The target is a phage tail protein, or possibly one domain of it, and the binder is a nanobody (VHH).

Target sequence: MSKNIRNLALATMSGFRHKTVDVPEWEGTTVVLREPSAEAWLRWQEIVKTGDDDTPLSVAERARRNLEADVELFIDVLCDTGMQPVFSADDREQVLAVYGPVHARLLRQSLELITDAEVIKKK

Starting nanobody: EVQLVESGGGLVQPGRSLTLSCAASGFSIISHSMGWYRQAPGKQRELVAAILGRNTLYADSVKGRFTISRDNAKNSIYLQMNSLRPEDTALYYCAATSPRTNEKYWGQGTQVTVSS

Predicted starting complex, target first:
């Protein structure tokens, strides 16, 4: 049975940078963090443009916008060890309701994948 | 300290071309959403083009005429503006938005004037 190039090209993680991390706060669960997809960047861009005009956001409005923007990226980047997405857009409100320091740390680690290729370190 | 410095603006005739440059310092542009905005007198600032990772987006009014590009080695983005029209007259700004903080940084702007 020969390898199927089609299957390799259609794999969910095809071409994306990713890394495996353990999450002590989640009973030591292992997850895969992936760099954000094009669709997640576009949804994020739509959220963060709020406040660009002459109508300034209150402190509370800015905090909520930033939380929503973070959640859009977070739901995109979190995968299980089989490299399948843990969340979909249907989970947005649930994730928003519980989003906290662990989620923020994981998002930051995923965003580091974007810059690691420019830094000479390999980890 | 984060800085964005635009250059390349000027006065050009309709139908001509112009290239804007934006040099960034204090951060790596590959980690940010980079974009060009413009503001004409009496109008709100509008997004013209953006680079998000490996993807680009354009306002409908400039599609096919303007091209955003990125040079990671020079930490710079560019806007190639072809087939310029009088309605493209505006102050053009470079902007960077951090996905880590959701903060946006603006350059000082460079004026583009398209007239006969």
């Amino acid at each position: 049975m020969s390898k199927n190039i089609r299957n390799l090209a259609l794999a969910t993680m095809s071409g994306f940078r990713h890394k495996t991390v353990d999450v002590p706060e989640w009973e030591g669960t292992t997850v895969v963090l992936r760099e954000p997809s094009a669709e997640a960047w576009l949804r994020w861009q739509e959220i963060v443009k709020t406040g660009d005009d002459d109508t300034p956001l209150s402190v509370a409005e800015r905090a909520r916008r930033n939380l929503e923007a973070d959640v859009e990226l977070f739901i995109d980047v979190l995968c299980d060890t089989g490299m399948q997405p843990v969340f979909s857009a249907d989970d947005r409100e649930q994730v928003l309701a519980v989003y906290g320091p662990v989620h923020a740390r994981l998002l930051r680690q995923s965003l580091e994948l974007i810059t690691d290729a420019e830094v000479i370190k390999k980890k | 300290e984060v800085q964005l410095v635009e250059s390349g603006g000027g006065l050009v005739q309709p139908g001509r071309s112009l290239t804007l440059s934006c040099a960034a310092s204090g951060f790596s542009i590959i980690s940010h959403s980079m974009g060009w905005y413009r503001q004409a007198p009496g109008k709100q600032r509008e997004l013209v083009a953006a680079i998000l990772g490996r993807n680009t987006l354009y306002a409908d009014s400039v599609k096919g005429r303007f091209t955003i590009s990125r040079d990671n080695a020079k930490n710079s983005i560019y806007l190639q503006m072809n087939s310029l029209r009088p309605e493209d007259t505006a102050l053009y700004y470079c902007a960077a938005t951090s996905p880590r903080t959701n903060e946006k940084y603006w350059g000082q702007g460079t004026q583009v004037t398209v007239s006969s």

The site is mostly helical. Target Trp41, Leu42, Trp44, Val48 and Leu111 offer hydrophobic surface, while Glu35, Gln45, Asp52, Asp70 and Glu118 offer polar partners. All structures and binding outcomes here come from computation rather than measurement. Residues are numbered sequentially along each chain, not by an antibody scheme. Every substitution is in the binder, and each mutant is built on and compared with the reference, the best design so far.

Problem: Does Thr97Ile, in CDR3, weaken or strengthen the binder's association with the target?

Solution: It is predicted to strengthen it, and this mutant becomes the reference. Both side chains rest against target Trp44 and Val48, but isoleucine replaces a hydroxyl with hydrocarbon, which probably suits these nonpolar neighbours better. Binder Tyr37 gains a hydrogen bond to target Gln45, and binder Lys104 gains one to the backbone of target Val48. The backbone of binder Asn102 loses its bond to target Arg65.

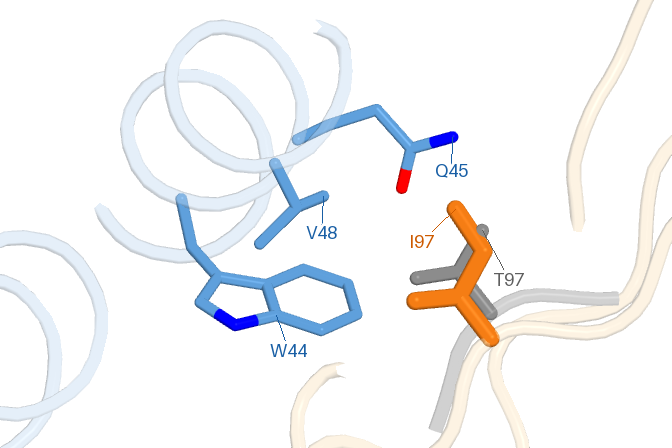
Thr97Ile, with the old side chain in gray, the new one in orange, and target Trp44, Gln45 and Val48 in blue. These views use one predicted model apiece and draw its polar contacts as dashes; the text counts only contacts that most of the models share.

Problem: Can the Ile97Phe mutant out-bind the reference?

Solution: No, it is predicted to fall far short. The ring touches target Trp44, Gln45 and Val48, but the binder shifts. CDR3 gains contacts with target Leu73 and Leu111, while binder Ile30, Ser33 and Asn55 lose their packing against target Glu118, Trp44 and Trp41, respectively. Phenylalanine seems too bulky here, and Ile97 stays.

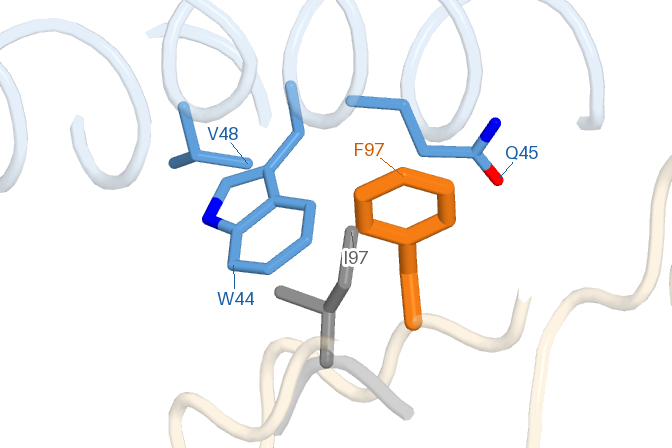
Ile97Phe beside target Trp44, Gln45 and Val48.

Problem: If the binder carried Asn55Tyr, in CDR2, would its binding get stronger?

Solution: No, predicted binding weakens sharply, and the reference is unchanged. Binder Asn55 lies against target Ala38 and Trp41. The mutant cannot be placed reliably on the target, so there are no new contacts to explain the loss in this background.

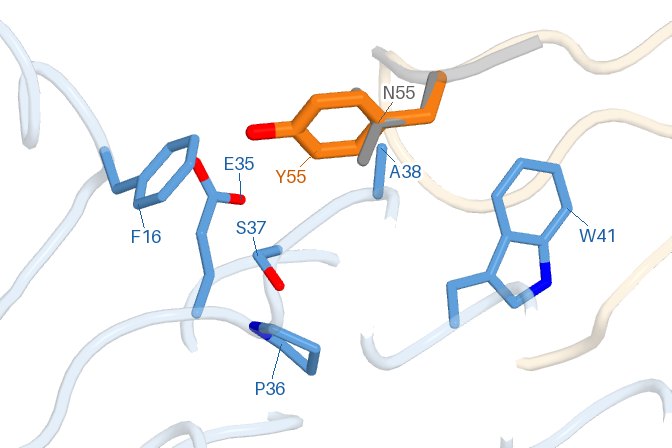
Asn55Tyr laid onto the reference pose, near target Pro36, Ser37, Ala38 and Trp41.

Problem: Does Asn55Leu weaken or strengthen the association?

Solution: It greatly weakens the modelled association, so Asn55 stays. Leucine is close to asparagine in size but lacks its polar amide. Again no dependable binding geometry emerges, which leaves the cause open.

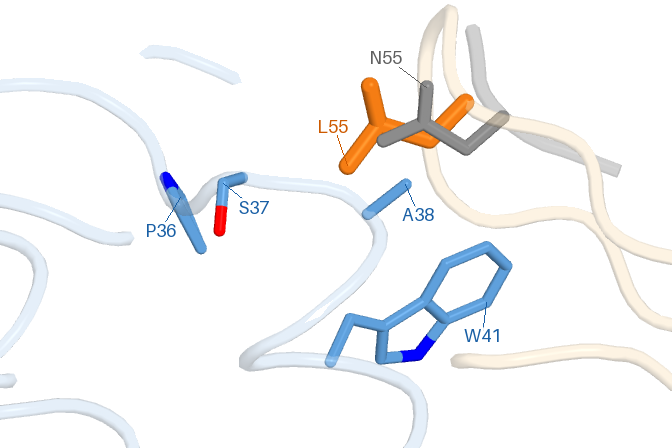
Asn55Leu with target Pro36, Ser37, Ala38 and Trp41.

Problem: Can a mutant with Ser98Asn, in CDR3, out-bind the reference?

Solution: No, the prediction is roughly a tie, and Ser98 is kept. Either residue only grazes target Trp44, so exchanging one small polar side chain for another probably changes little at the interface.

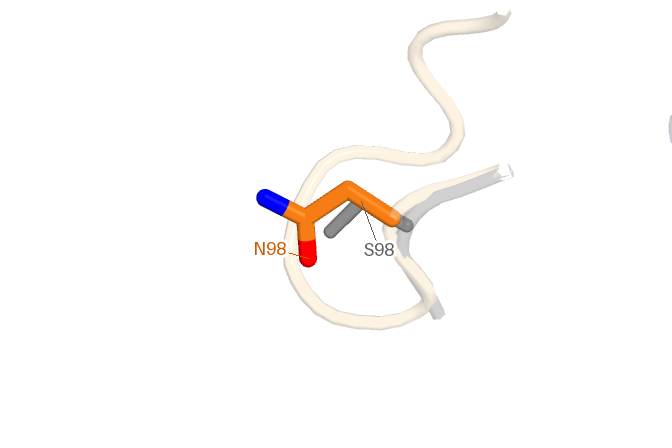
Ser98Asn, with no target residue close enough to be drawn.

Problem: If the binder carried Ile97Asn, would it bind more strongly?

Solution: No, it is expected to bind far more weakly, and Ile97 remains. The mutant has no reliable placement. A polar amide is presumably a poor replacement for hydrocarbon against target Trp44 and Val48. Together with threonine and phenylalanine, this suggests that both size and nonpolar character matter here.

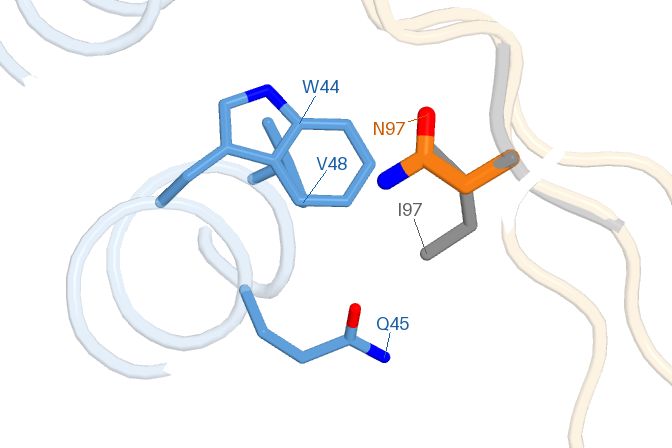
Ile97Asn laid onto the reference pose, beside target Trp44, Gln45 and Val48.

Problem: Does Thr56Phe + Ser98Trp, spanning CDR2 and CDR3, weaken or strengthen the association?

Solution: It weakens the computed association greatly, and neither substitution is kept. Binder position 56 trades a faint contact with target Trp41 for one with Arg108, while binder Trp98 finds no steady partner. The pose shifts: binder Ile30 leaves target Glu118, and binder Ser33 loses its packing against target Trp44 and its hydrogen bond to Gln45. The rings appear to add bulk without useful contact, though neither can be blamed alone.

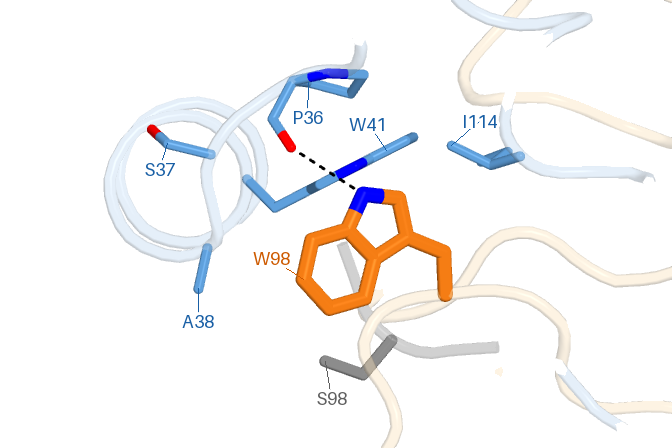
Ser98Trp, with the old binder laid onto the new pose and target Pro36, Ala38, Trp41 and Ile114 drawn.

Problem: Can Ile30Gln + Leu52Trp, in CDR1 and CDR2, out-bind the reference?

Solution: No, it falls far short in the prediction and is set aside. In the reference, binder Ile30 meets target Glu118, and binder Leu52 sits against target Trp41 and Ile114. The mutant adopts a different pose, with Gln30 hydrogen-bonding to the backbone of target Val48 and Trp52 against target Arg108 and Leu111. Tryptophan may not fit leucine's space, but the two effects are not separated.

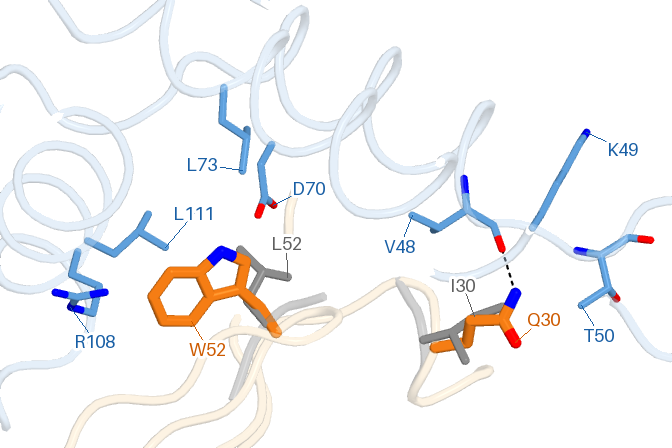
Ile30Gln + Leu52Trp, with the old binder laid onto the new pose, near target Val48, Arg108 and Leu111.

Problem: If the binder carried Pro99Ile, in CDR3, would its binding get stronger?

Solution: Yes, predicted binding gets stronger, and Ile99 joins Ile97 in the reference. Like proline, isoleucine contacts target Trp44 and Leu111. Its longer, branched side chain may fill that hydrophobic space better, or removing the proline ring may relax the loop. The gain comes even though binder Asn55 loses contact with target Ala38.

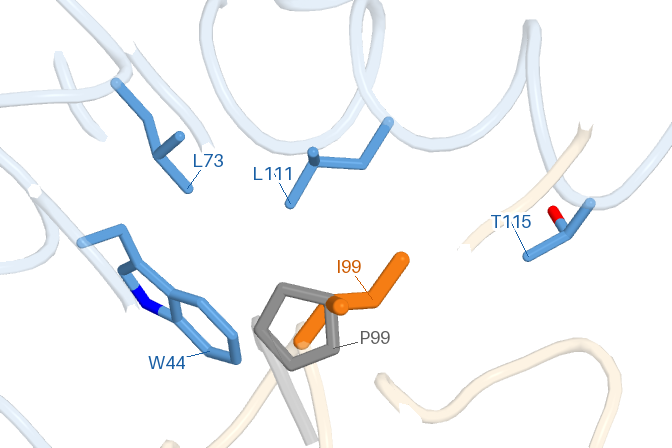
Pro99Ile among target Trp44, Leu73, Leu111 and Thr115.

Problem: Does Ile99Val weaken or strengthen the association?

Solution: It is predicted to weaken it, so Ile99 stays. Valine still reaches target Trp44 and Leu111, and binder Ile30 picks up a contact with target Thr115. Being one carbon smaller, valine probably fills the space less completely, which supports packing as a reason for isoleucine's advantage.

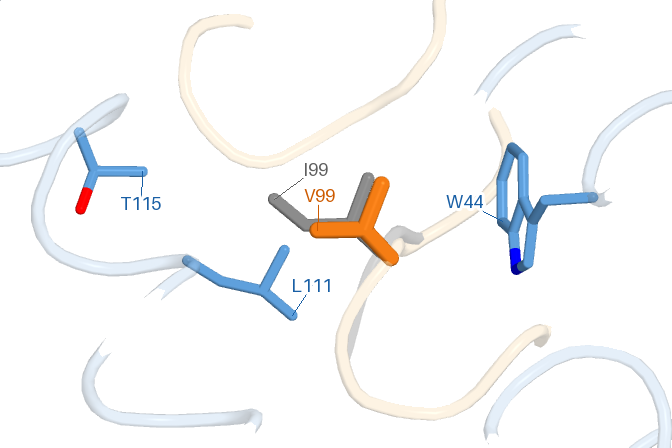
Ile99Val with target Trp44, Leu111 and Thr115.

Problem: Can a mutant with Asn102Tyr, in CDR3, out-bind the reference?

Solution: No, its computed binding falls short, and Asn102 is kept. The asparagine hydrogen-bonds to target Trp44, Asp70 and the backbone of Asn66, while nestling against Val48 and Asn66. Tyrosine keeps the first two bonds and packs more widely, but loses the backbone bond. Binder Ser33 and Asn55 also gain packing against target Trp41 and Ala38, respectively. The compact amide's fit seems to be worth more than the added contact.

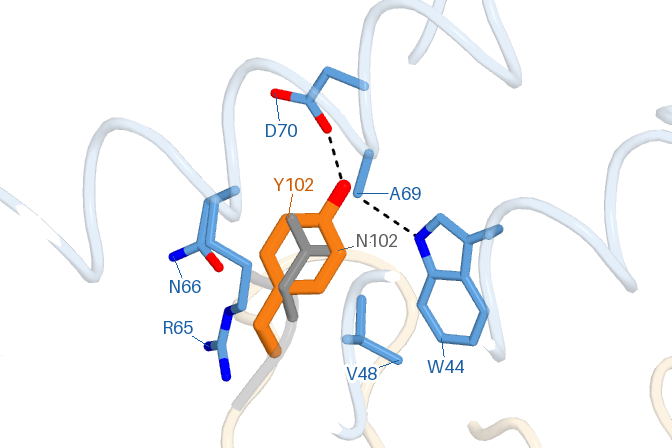
Asn102Tyr among target Trp44, Val48, Asn66, Ala69 and Asp70.

Problem: If the binder carried Ile30Arg + Asn55Arg, would it bind more strongly?

Solution: No, modelled binding weakens instead, and the pair is dropped. Binder Arg30 forms a salt bridge with target Glu118 but gives up isoleucine's contact with Val119. Binder Arg55 stays against target Trp41 and adds contact with Ser37, a salt bridge to Glu35 and a hydrogen bond to the Pro36 backbone. However, binder Arg70 loses its own bridge to target Glu118, and binder Arg54 loses a hydrogen bond to the backbone of target Gly15. The new arginines may largely displace existing interactions.

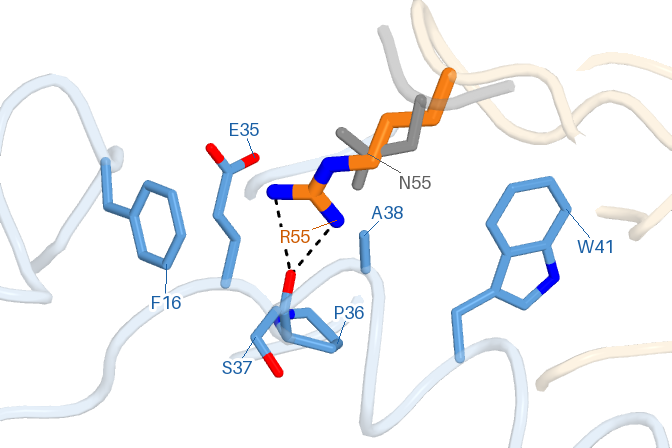
Asn55Arg near target Glu35, Pro36, Ser37 and Trp41.

Problem: Does Ala50Gly, in CDR2, weaken or strengthen the association?

Solution: It does neither appreciably in the prediction, so Ala50 stays. Removing the methyl group leaves only a glancing contact with target Trp41. Binder Tyr37 loses its hydrogen bond to target Gln45, while binder Asn55 regains target Ala38. These changes may be minor or may offset each other.

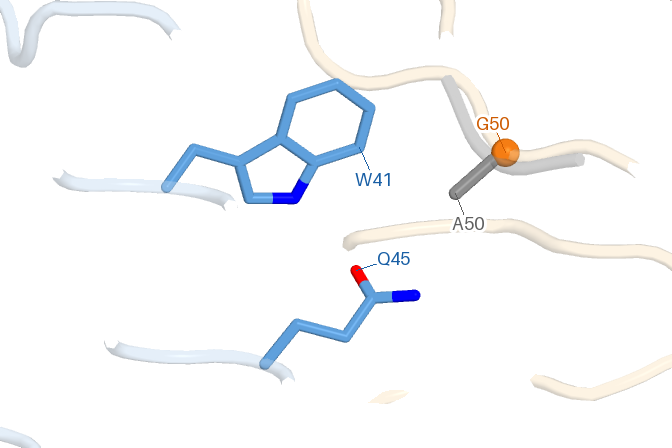
Ala50Gly beside target Trp41 and Gln45.

Problem: Can the Asn102Lys mutant out-bind the reference?

Solution: No, it is expected to fall far short and is not kept. Lysine makes a salt bridge with target Asp70 and still touches Val48 and Asn66, but asparagine's hydrogen-bond network is gone. So is the bond from binder Tyr37 to target Gln45. A complementary charge apparently cannot replace a short amide that both donates and accepts hydrogen bonds.

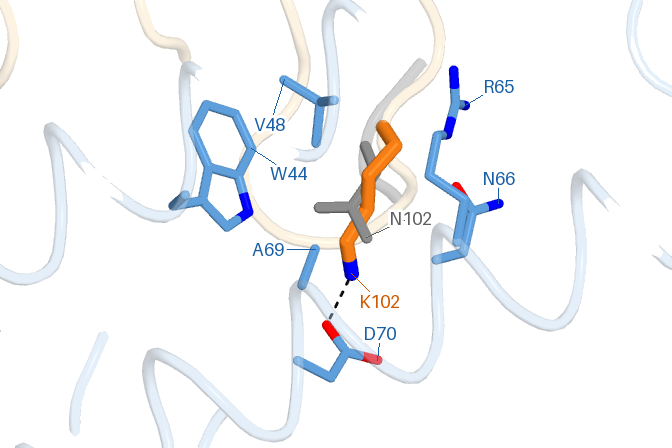
Asn102Lys among target Trp44, Val48, Asn66 and Asp70.

Problem: If the binder carried Leu57Glu, in CDR2, would its binding get stronger?

Solution: No, predicted binding becomes much weaker, and Leu57 remains. The leucine lies against target Trp41, whereas the mutant yields no trustworthy pose. A likely reason is the cost of taking a carboxylate out of water and placing it on a largely nonpolar surface.

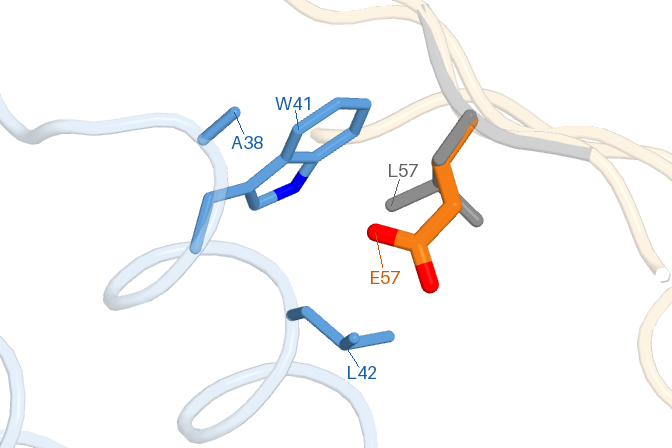
Leu57Glu laid onto the reference pose, near target Ala38, Trp41 and Leu42.

Problem: Does Asn55Tyr + Arg100Phe, in CDR2 and CDR3, weaken or strengthen the association?

Solution: It strengthens the computed association, and both substitutions enter the reference. Binder Arg100 has no steady partner, but Phe100 settles against target Arg108, Leu111, Glu112 and Thr115. Binder Tyr55 keeps asparagine's contact with target Trp41, adds Ser37 and Ala38, and hydrogen-bonds to the Pro36 backbone. Both rings plausibly help by covering more surface. Yet Asn55Tyr alone fares badly in the earlier Pro99 background, so its effect may depend on context. Neither substitution is tested alone alongside Ile99, and the credit belongs to the pair.

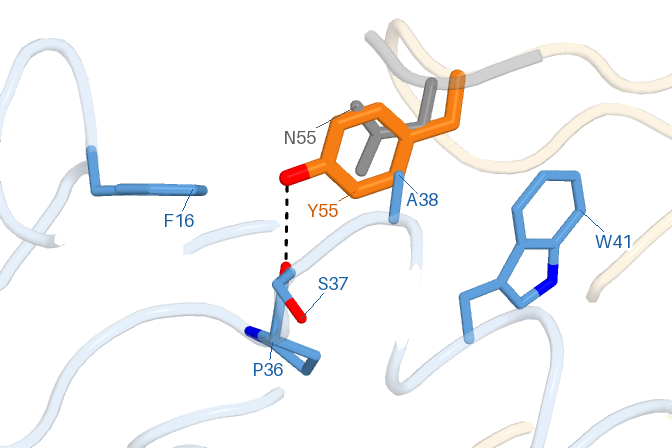
Asn55Tyr with target Phe16, Pro36, Ser37, Ala38 and Trp41.

Problem: Can the Phe100Tyr mutant out-bind the reference?

Solution: No, the two are about level in predicted binding, and Phe100 stays. Tyrosine keeps the same packing partners and adds hydrogen bonds to target Thr115 and the backbone of Glu112. Those bonds may only repay the cost of removing the hydroxyl from water.

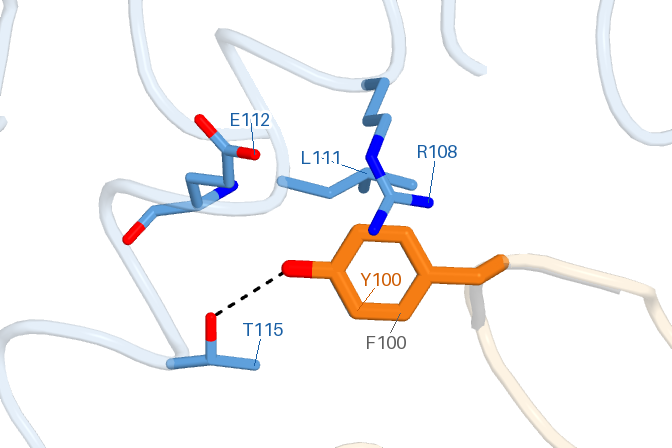
Phe100Tyr beside target Arg108, Leu111, Glu112 and Thr115.

Problem: If the binder carried Asn102Pro, would it bind more strongly?

Solution: No, it is expected to bind more weakly, so Asn102 stays. Proline retains only the packing against target Asn66, losing the Val48 contact and the hydrogen bonds. Its side chain has no polar group to offer target Trp44 or Asp70, which probably contributes to the decline.

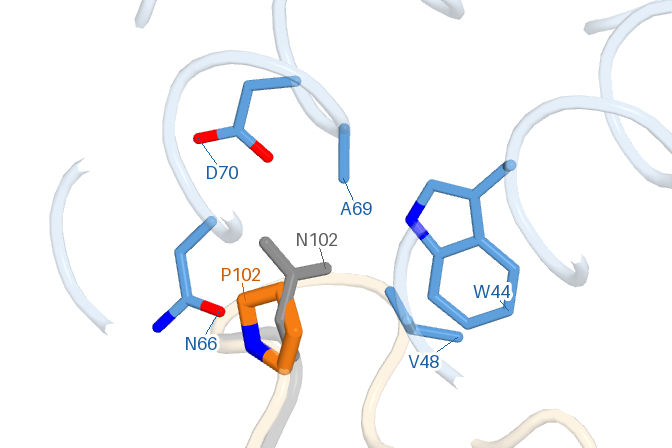
Asn102Pro among target Trp44, Val48, Asn66 and Asp70.

The best design overall carries Asn55Tyr + Thr97Ile + Pro99Ile + Arg100Phe. It is predicted to bind far better than the starting nanobody, and its interface is modelled with confidence.

Final nanobody: EVQLVESGGGLVQPGRSLTLSCAASGFSIISHSMGWYRQAPGKQRELVAAILGRYTLYADSVKGRFTISRDNAKNSIYLQMNSLRPEDTALYYCAAISIFTNEKYWGQGTQVTVSS

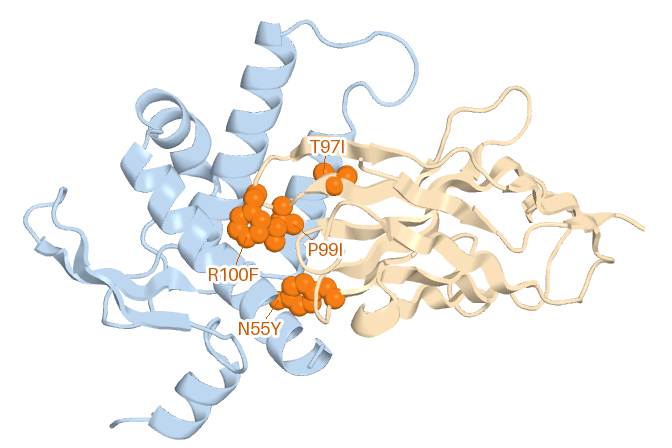
The whole final complex, with the target in pale blue, the binder in pale orange and the side chains that differ from the start as orange spheres.

Against this target, the predictions favor closely fitted hydrophobic side chains in CDR3. Isoleucine is the best residue tried both at binder position 97, against target Trp44 and Val48, and at position 99, against target Trp44 and Leu111. At binder position 100, phenylalanine and tyrosine serve about equally along the target helix from Arg108 to Thr115. Binder position 102 favors asparagine, whose amide links target Trp44, Asp70 and the Asn66 backbone.

In CDR2, the favored design surrounds target Trp41 with binder Leu52, Tyr55 and Leu57, although the tyrosine is supported only alongside Ile99 and an aromatic residue at 100. Polar contacts complete the interface: binder Ser33 and Tyr37 hydrogen-bond to target Gln45, while binder Arg54, Arg70 and Lys104 pair with target Glu35, Glu118 and Asp52, respectively.

In the binder, the predictions argue against an aromatic or polar residue at 97, a smaller side chain at 99, leucine at 55, a negative charge at 57 and replacement of Asn102. They also give little reason to add a salt bridge or extra packing at the expense of an existing hydrogen-bond network.